Scientist: The target is a bacterial DUF4160 domain-containing protein, possibly just one domain of it: MPRISMFFGIVVYMYYDDHKPPHFHASYEGLEAMFDFEGNLIKGFMLIRAQKLIKEWCSLHKKELKENWESARESKPLNWVEPLR

The starting binder is a nanobody, numbered sequentially along its chain: EVQLQESGGGLVQAGGSLRLSCAASGSTSSIKNTGWYRQAPGKQREVVAVILDNGRTDYVDSVKGRFTISRDNAKNTVYLQMNSLKPEDTAVYYCNVHLRRPGLANEWGKGTLVTVSS

Modelled complex:
Amino acid sequence: MPRISMFFGIVVYMYYDDHKPPHFHASYEGLEAMFDFEGNLIKGFMLIRAQKLIKEWCSLHKKELKENWESARESKPLNWVEPLR
Amino acid sequence: EVQLQESGGGLVQAGGSLRLSCAASGSTSSIKNTGWYRQAPGKQREVVAVILDNGRTDYVDSVKGRFTISRDNAKNTVYLQMNSLKPEDTAVYYCNVHLRRPGLANEWGKGTLVTVSS
């Protein structure tokens, strides 16, 4: 599973064989959740601080997230997305 | 499986209080973590408060000091006590449970409307 970013202890990754709707996974402090590209939690559980940071990050990188999703569907390499600062 | 029923919503004047309940039934021993979320008209759903299986709680900044999440395990019910309500708290409130199952399983309630008038 390729990591596509990492910031503030949050690891973001995207699977090649994942189902719709478009989403990514994040892990933080042993917790895992799935998010849409607006940063909304879809499944799993995540602490509120991490949810806030993920939503902020998504607002800056929605285009790169969509491009990685399309690349994953085509079995192409995924690109690193600039971490939240 | 797990079914959730929210209650306690309604119309209240600014400065007032409401207590929301999220009653769980079915396989309630599978519930690990519980959260309250809200969605205002035209806005994205946002997390409001969470309570973990170990009892730890957390809140979004805009409700700290006004809202309290609590759990009564004997009743399989999680509460959200909402004090000092503001018009900006107007939303449909949903409870969400994170289950002890593989695959990141969750159940959502149907929601309860809270309207805060000025």

Where does it sit?

Colleague: Mainly on the target's loop around Lys43, Gly44 and Phe45, with Glu32, Ala33 and Met34 in a strand on one side and helical Ile48 and Gln51 on the other. Structures and binding effects alike are computational predictions, with no experimental measurements behind them.

Scientist: Does changing the binder's aspartate 58 to glutamine, in CDR2, help or hurt?

Colleague: Neither, by prediction. Asp58 only grazes the target's Ile48. The longer glutamine lies against Leu47 and Ile48 and hydrogen-bonds to the Ile48 backbone, yet this brings no clear gain. The starting design remains the running best.

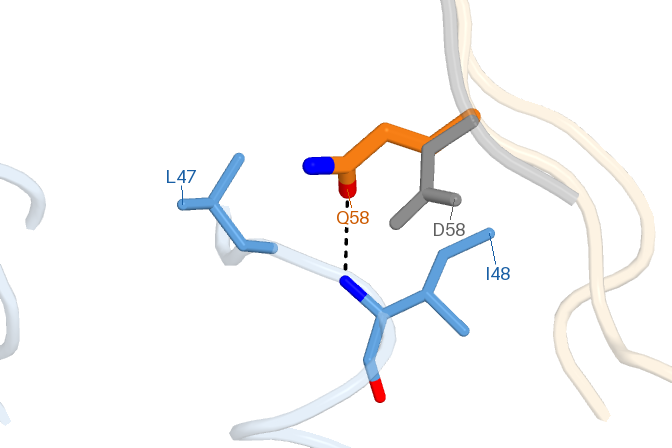
Aspartate 58 to glutamine beside Leu47 and Ile48, with the old side chain gray, the new one orange and target residues blue. In every panel, a dashed line is a polar contact in that particular model; the text follows the consensus of the predictions, so the two can differ.

Scientist: Is the aspartate 58 to tryptophan mutant stronger or weaker than the running best?

Colleague: Far weaker, as predicted. It cannot be placed reliably on the target, so there are no new contacts to read. A large aromatic ring may be a poor replacement for a polar group beside Ile48.

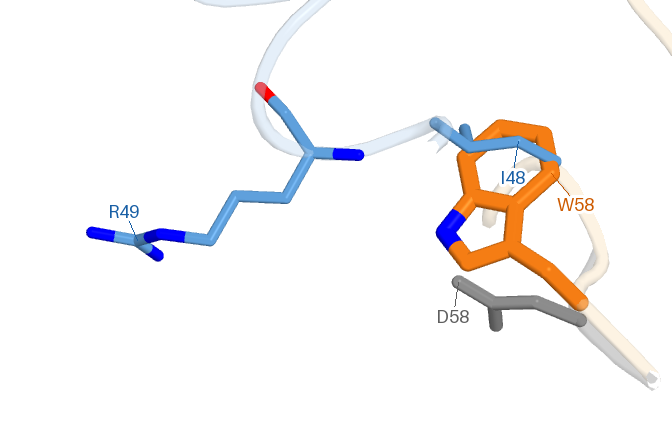
Aspartate 58 to tryptophan, laid onto the earlier pose near the target's Ile48 and Arg49.

Scientist: Would you expect leucine 104 to glycine, in CDR3, to destabilise the complex?

Colleague: Yes, it is likely destabilised. Leu104 rests against the target's Glu32, Ala33, Met34, Lys43 and Gly44, and shares a backbone hydrogen bond with Gly44. Glycine loses that bond and merely brushes Lys43 and Gly44, presumably leaving the space between strand and loop unfilled.

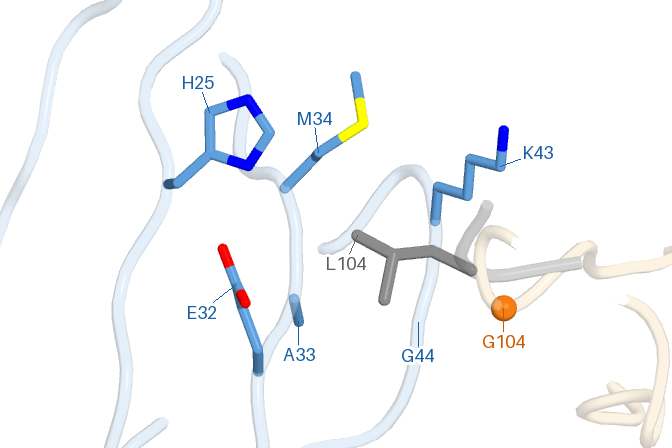
Leucine 104 to glycine among the target's Glu32, Met34, Lys43 and Gly44.

Scientist: Does the leucine 104 to methionine mutant hold on more tightly?

Colleague: Seemingly not; its predicted grip stays similar. Methionine, also hydrophobic and of similar size, covers the same target residues. The backbone bond to Gly44 disappears, which suggests that filling the space matters more. Leucine stays.

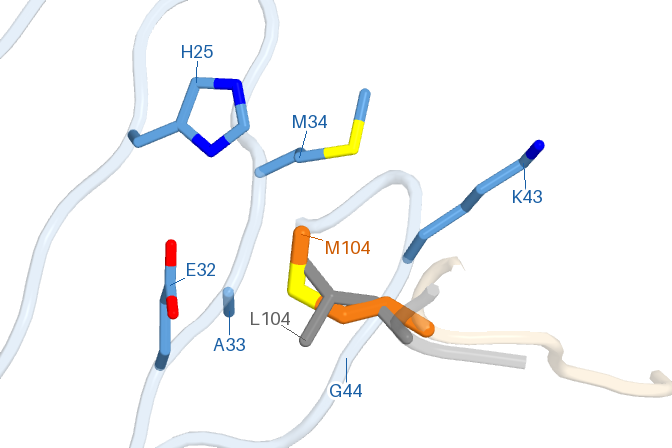
Leucine 104 to methionine among the target's Glu32, Met34, Lys43 and Gly44.

Scientist: Does aspartate 58 to isoleucine, together with leucine 104 to methionine, help or hurt?

Colleague: It hurts predicted binding badly, and no dependable arrangement of the complex emerges. Since methionine alone is tolerated, suspicion falls on isoleucine, though it is not tested separately here.

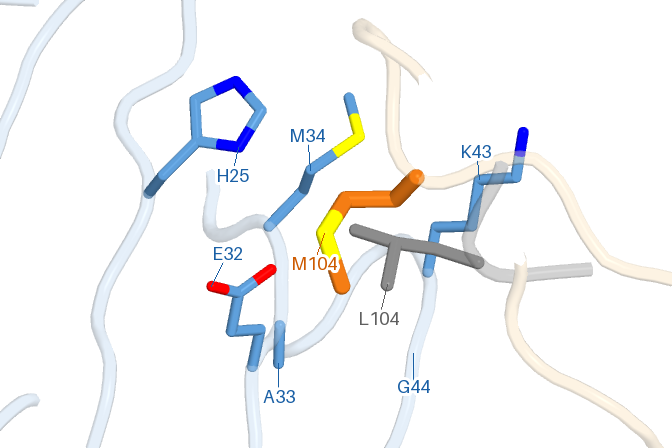
Leucine 104 to methionine in the double mutant, near the target's Glu32, Met34, Lys43 and Gly44.

Scientist: Is aspartate 58 to alanine a stronger or weaker binder?

Colleague: Much weaker in the prediction, again with its position on the target unresolved. Alanine is small, so bulk alone cannot be the problem. Position 58 seems to need a polar group, although aspartate's faint contact with Ile48 doesn't show why.

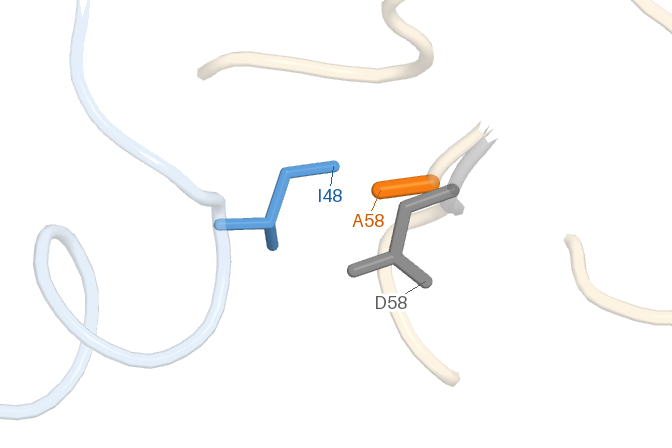
Aspartate 58 to alanine, laid onto the earlier pose near the target's Ile48.

Scientist: Would tyrosine 59 to lysine, next door in CDR2, destabilise the complex?

Colleague: No, the complex is likely stabilised, and this becomes the running best. An aromatic ring gives way to a flexible, positively charged chain, but both only skim the target's Ile48, so the contacts don't explain the gain.

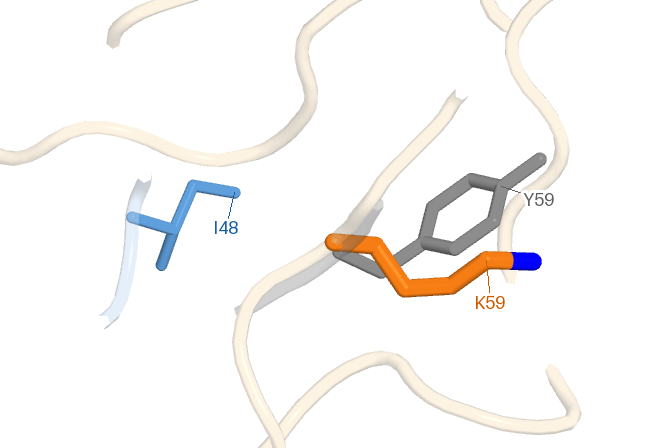
Tyrosine 59 to lysine near the target's Ile48.

Scientist: With Lys59 in place, does leucine 104 to tyrosine tighten the hold?

Colleague: Seemingly not; the modelled grip loosens. Tyrosine hydrogen-bonds to the target's His25 and Glu32 and keeps most of leucine's contacts, but loses Ala33. Elsewhere, the binder's Leu52 gains contact with Leu47, while its Arg45 loses a hydrogen bond to the target's Leu41 backbone. Perhaps the rigid ring shifts the binder at a cost the new bonds cannot repay.

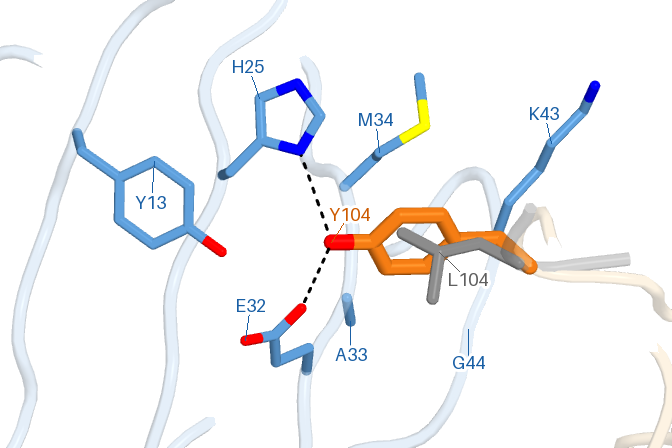
Leucine 104 to tyrosine among the target's His25, Glu32, Met34, Lys43 and Gly44.

Scientist: Does valine 50 to leucine, in CDR2, help or hurt?

Colleague: It helps, by prediction, and is carried forward. Valine touches the target's Phe45 and Ile48; leucine keeps both and reaches Leu47 too. The binder's Asp58 also gains a hydrogen bond to the Ile48 backbone. The extra carbon plausibly lets the side chain cover this hydrophobic patch more fully.

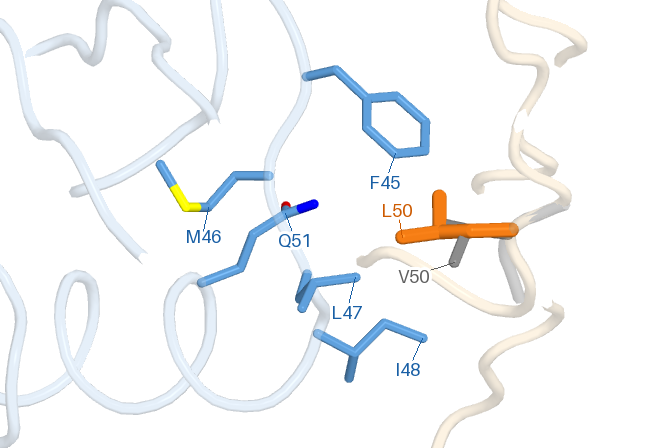
Valine 50 to leucine beside the target's Phe45, Leu47 and Ile48.

Scientist: Is asparagine 33 to tyrosine, in CDR1, stronger or weaker than the running best?

Colleague: It is predicted to be far weaker. Asn33 sits against the target's Phe45. Tyrosine keeps that contact and adds Leu31, while the binder's Arg56 loses touch with Leu47. The ring may be too large here, but those changes hardly account for so steep a drop.

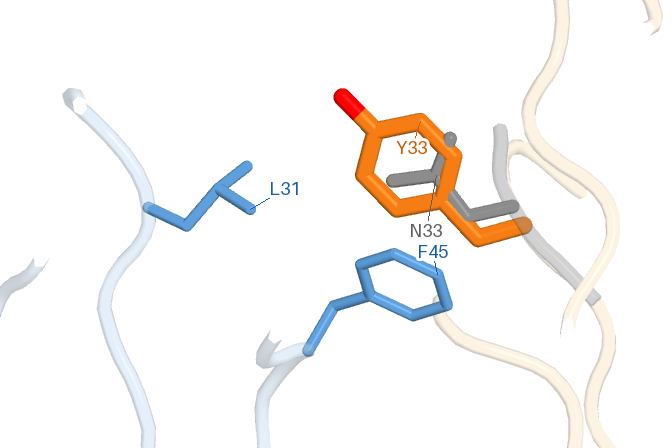
Asparagine 33 to tyrosine beside the target's Leu31 and Phe45.

Scientist: Would you expect leucine 104 to isoleucine to destabilise the complex?

Colleague: Yes, it likely does. Isoleucine keeps the target's Glu32, Met34 and Lys43 but loses Ala33 and Gly44, and the binder's Arg45 loses its backbone hydrogen bond to Lys55. Isoleucine matches leucine in size but branches closer to the backbone, so shape appears to matter. Notably, only leucine and methionine reach Ala33.

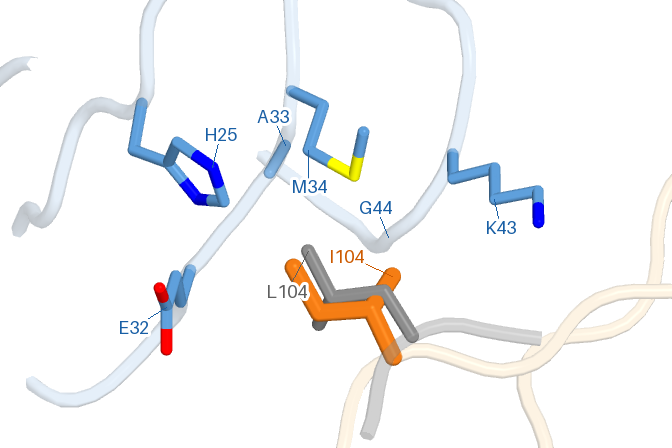
Leucine 104 to isoleucine among the target's Glu32, Ala33, Met34, Lys43 and Gly44.

Scientist: Does a mutant combining aspartate 58 to glutamine with alanine 105 to valine hold on more tightly?

Colleague: Seemingly yes, in the prediction, and both substitutions join the running best. Glutamine preserves the contact and backbone hydrogen bond that aspartate now makes with the target's Ile48, and adds Leu47, which the binder's Arg56 lets go. Position 105, in CDR3, has no lasting target contact either way. Glutamine alone made no clear difference in the starting design, and valine is untested alone, so neither can take the credit.

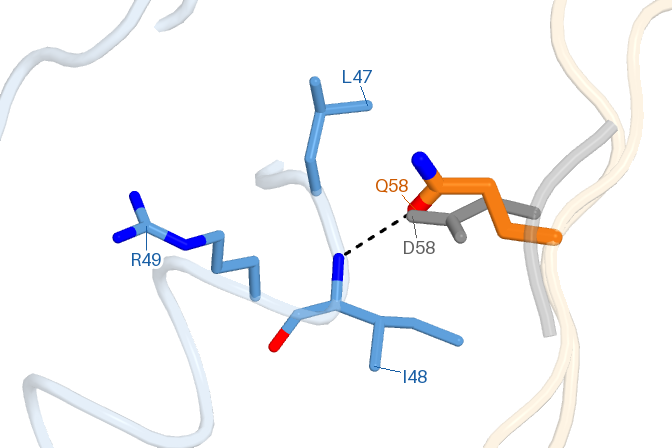
Aspartate 58 to glutamine in the double mutant, near the target's Leu47, Ile48 and Arg49.

Scientist: Does leucine 50 to proline help or hurt?

Colleague: It hurts severely, as modelled, leaving no trustworthy placement on the target. Proline probably cannot span Phe45, Leu47 and Ile48 as leucine does. Its constrained backbone, lacking an amide hydrogen, may also distort the binder's strand.

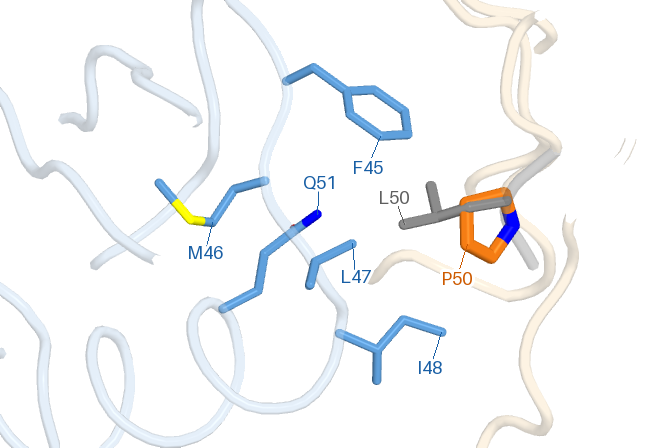
Leucine 50 to proline, laid onto the earlier pose near the target's Phe45, Leu47 and Ile48.

Scientist: Is isoleucine 51 to leucine, also in CDR2, stronger or weaker?

Colleague: Neither; it is predicted to be about on par with the running best. Isoleucine makes no consistent target contact, and leucine only grazes Phe45, so this conservative swap probably changes little at the interface. Ile51 stays.

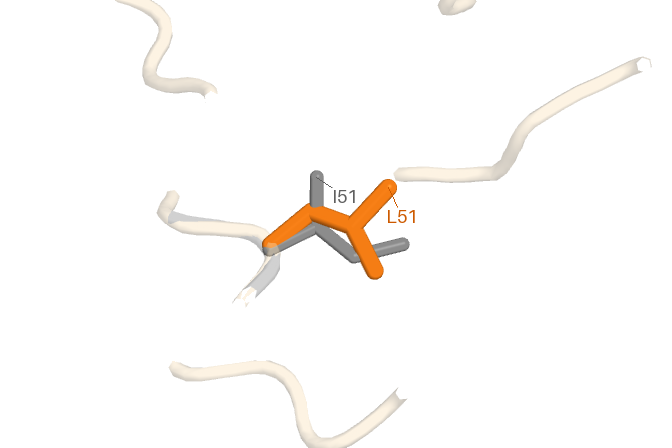
Isoleucine 51 to leucine, with no target residue close enough to draw.

Scientist: Would glutamine 58 to isoleucine destabilise the complex?

Colleague: Yes, the complex is likely destabilised a great deal, and its arrangement becomes uncertain. Glutamine both lies against the target's Leu47 and Ile48 and hydrogen-bonds to the Ile48 backbone. Isoleucine's side chain cannot form such a bond. This fits the inference that position 58 needs polarity despite its hydrophobic neighbours.

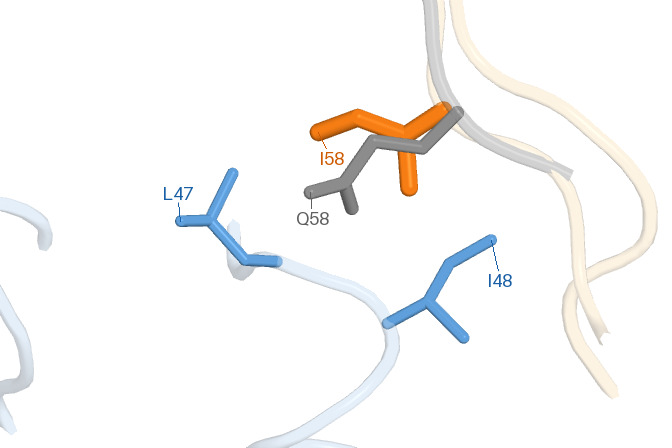
Glutamine 58 to isoleucine, laid onto the earlier pose near the target's Leu47 and Ile48.

Scientist: Does histidine 98 to phenylalanine, in CDR3, give a tighter hold?

Colleague: Seemingly not; the expected grip stays similar. Both rings rest on the target's Gly44 and Phe45, suggesting that a flat surface matters more here than histidine's polarity. His98 is retained.

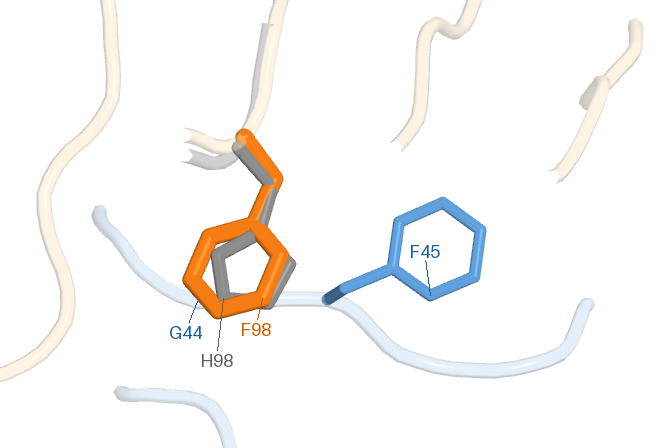
Histidine 98 to phenylalanine beside the target's Gly44 and Phe45.

Scientist: Which design comes out best overall?

Colleague: The one carrying valine 50 to leucine, aspartate 58 to glutamine, tyrosine 59 to lysine and alanine 105 to valine. It is predicted to bind far better than the start, with a confidently modelled interface.

Its sequence is: EVQLQESGGGLVQAGGSLRLSCAASGSTSSIKNTGWYRQAPGKQREVVALILDNGRTQKVDSVKGRFTISRDNAKNTVYLQMNSLKPEDTAVYYCNVHLRRPGLVNEWGKGTLVTVSS

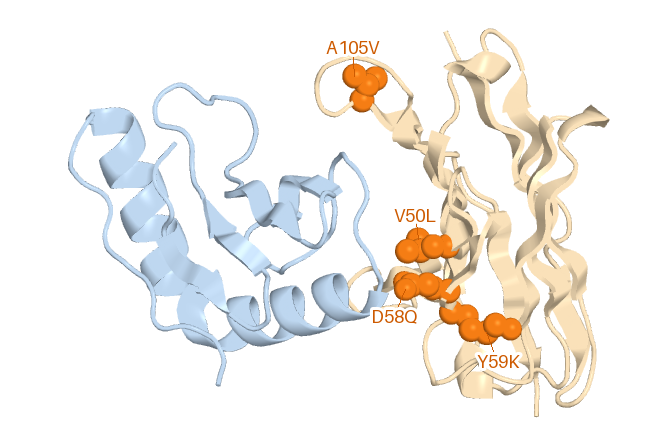
The whole final complex, with the target pale blue, the binder pale orange and the side chains that differ from the start as orange spheres.

Scientist: So what does this target want from a binder?

Colleague: The predictions favor hydrophobic cover over its Phe45, Leu47 and Ile48, supplied by the binder's Leu50 with Val47 and Leu52. Beside that patch, they favor glutamine or aspartate at binder position 58, able to hydrogen-bond to the Ile48 backbone. Position 104 suits leucine or methionine between the target's strand and loop, and 98 accepts histidine or phenylalanine. Lys59 is favored for reasons the contacts don't reveal, and Val105 only as part of a pair.

The binder's Tyr37, Arg45, Asn106 and Trp108 add modelled hydrogen bonds to the target's Gln51, Leu41, Gly44 and Ile42 respectively, though none of these is tested by substitution.

The predictions argue against tryptophan, isoleucine or alanine at 58, proline at 50, tyrosine at 33, and glycine, tyrosine or isoleucine at 104. Overall, they favor side chains that fit the local shape and keep a polar partner by the Ile48 backbone, since added contacts alone do not ensure a gain.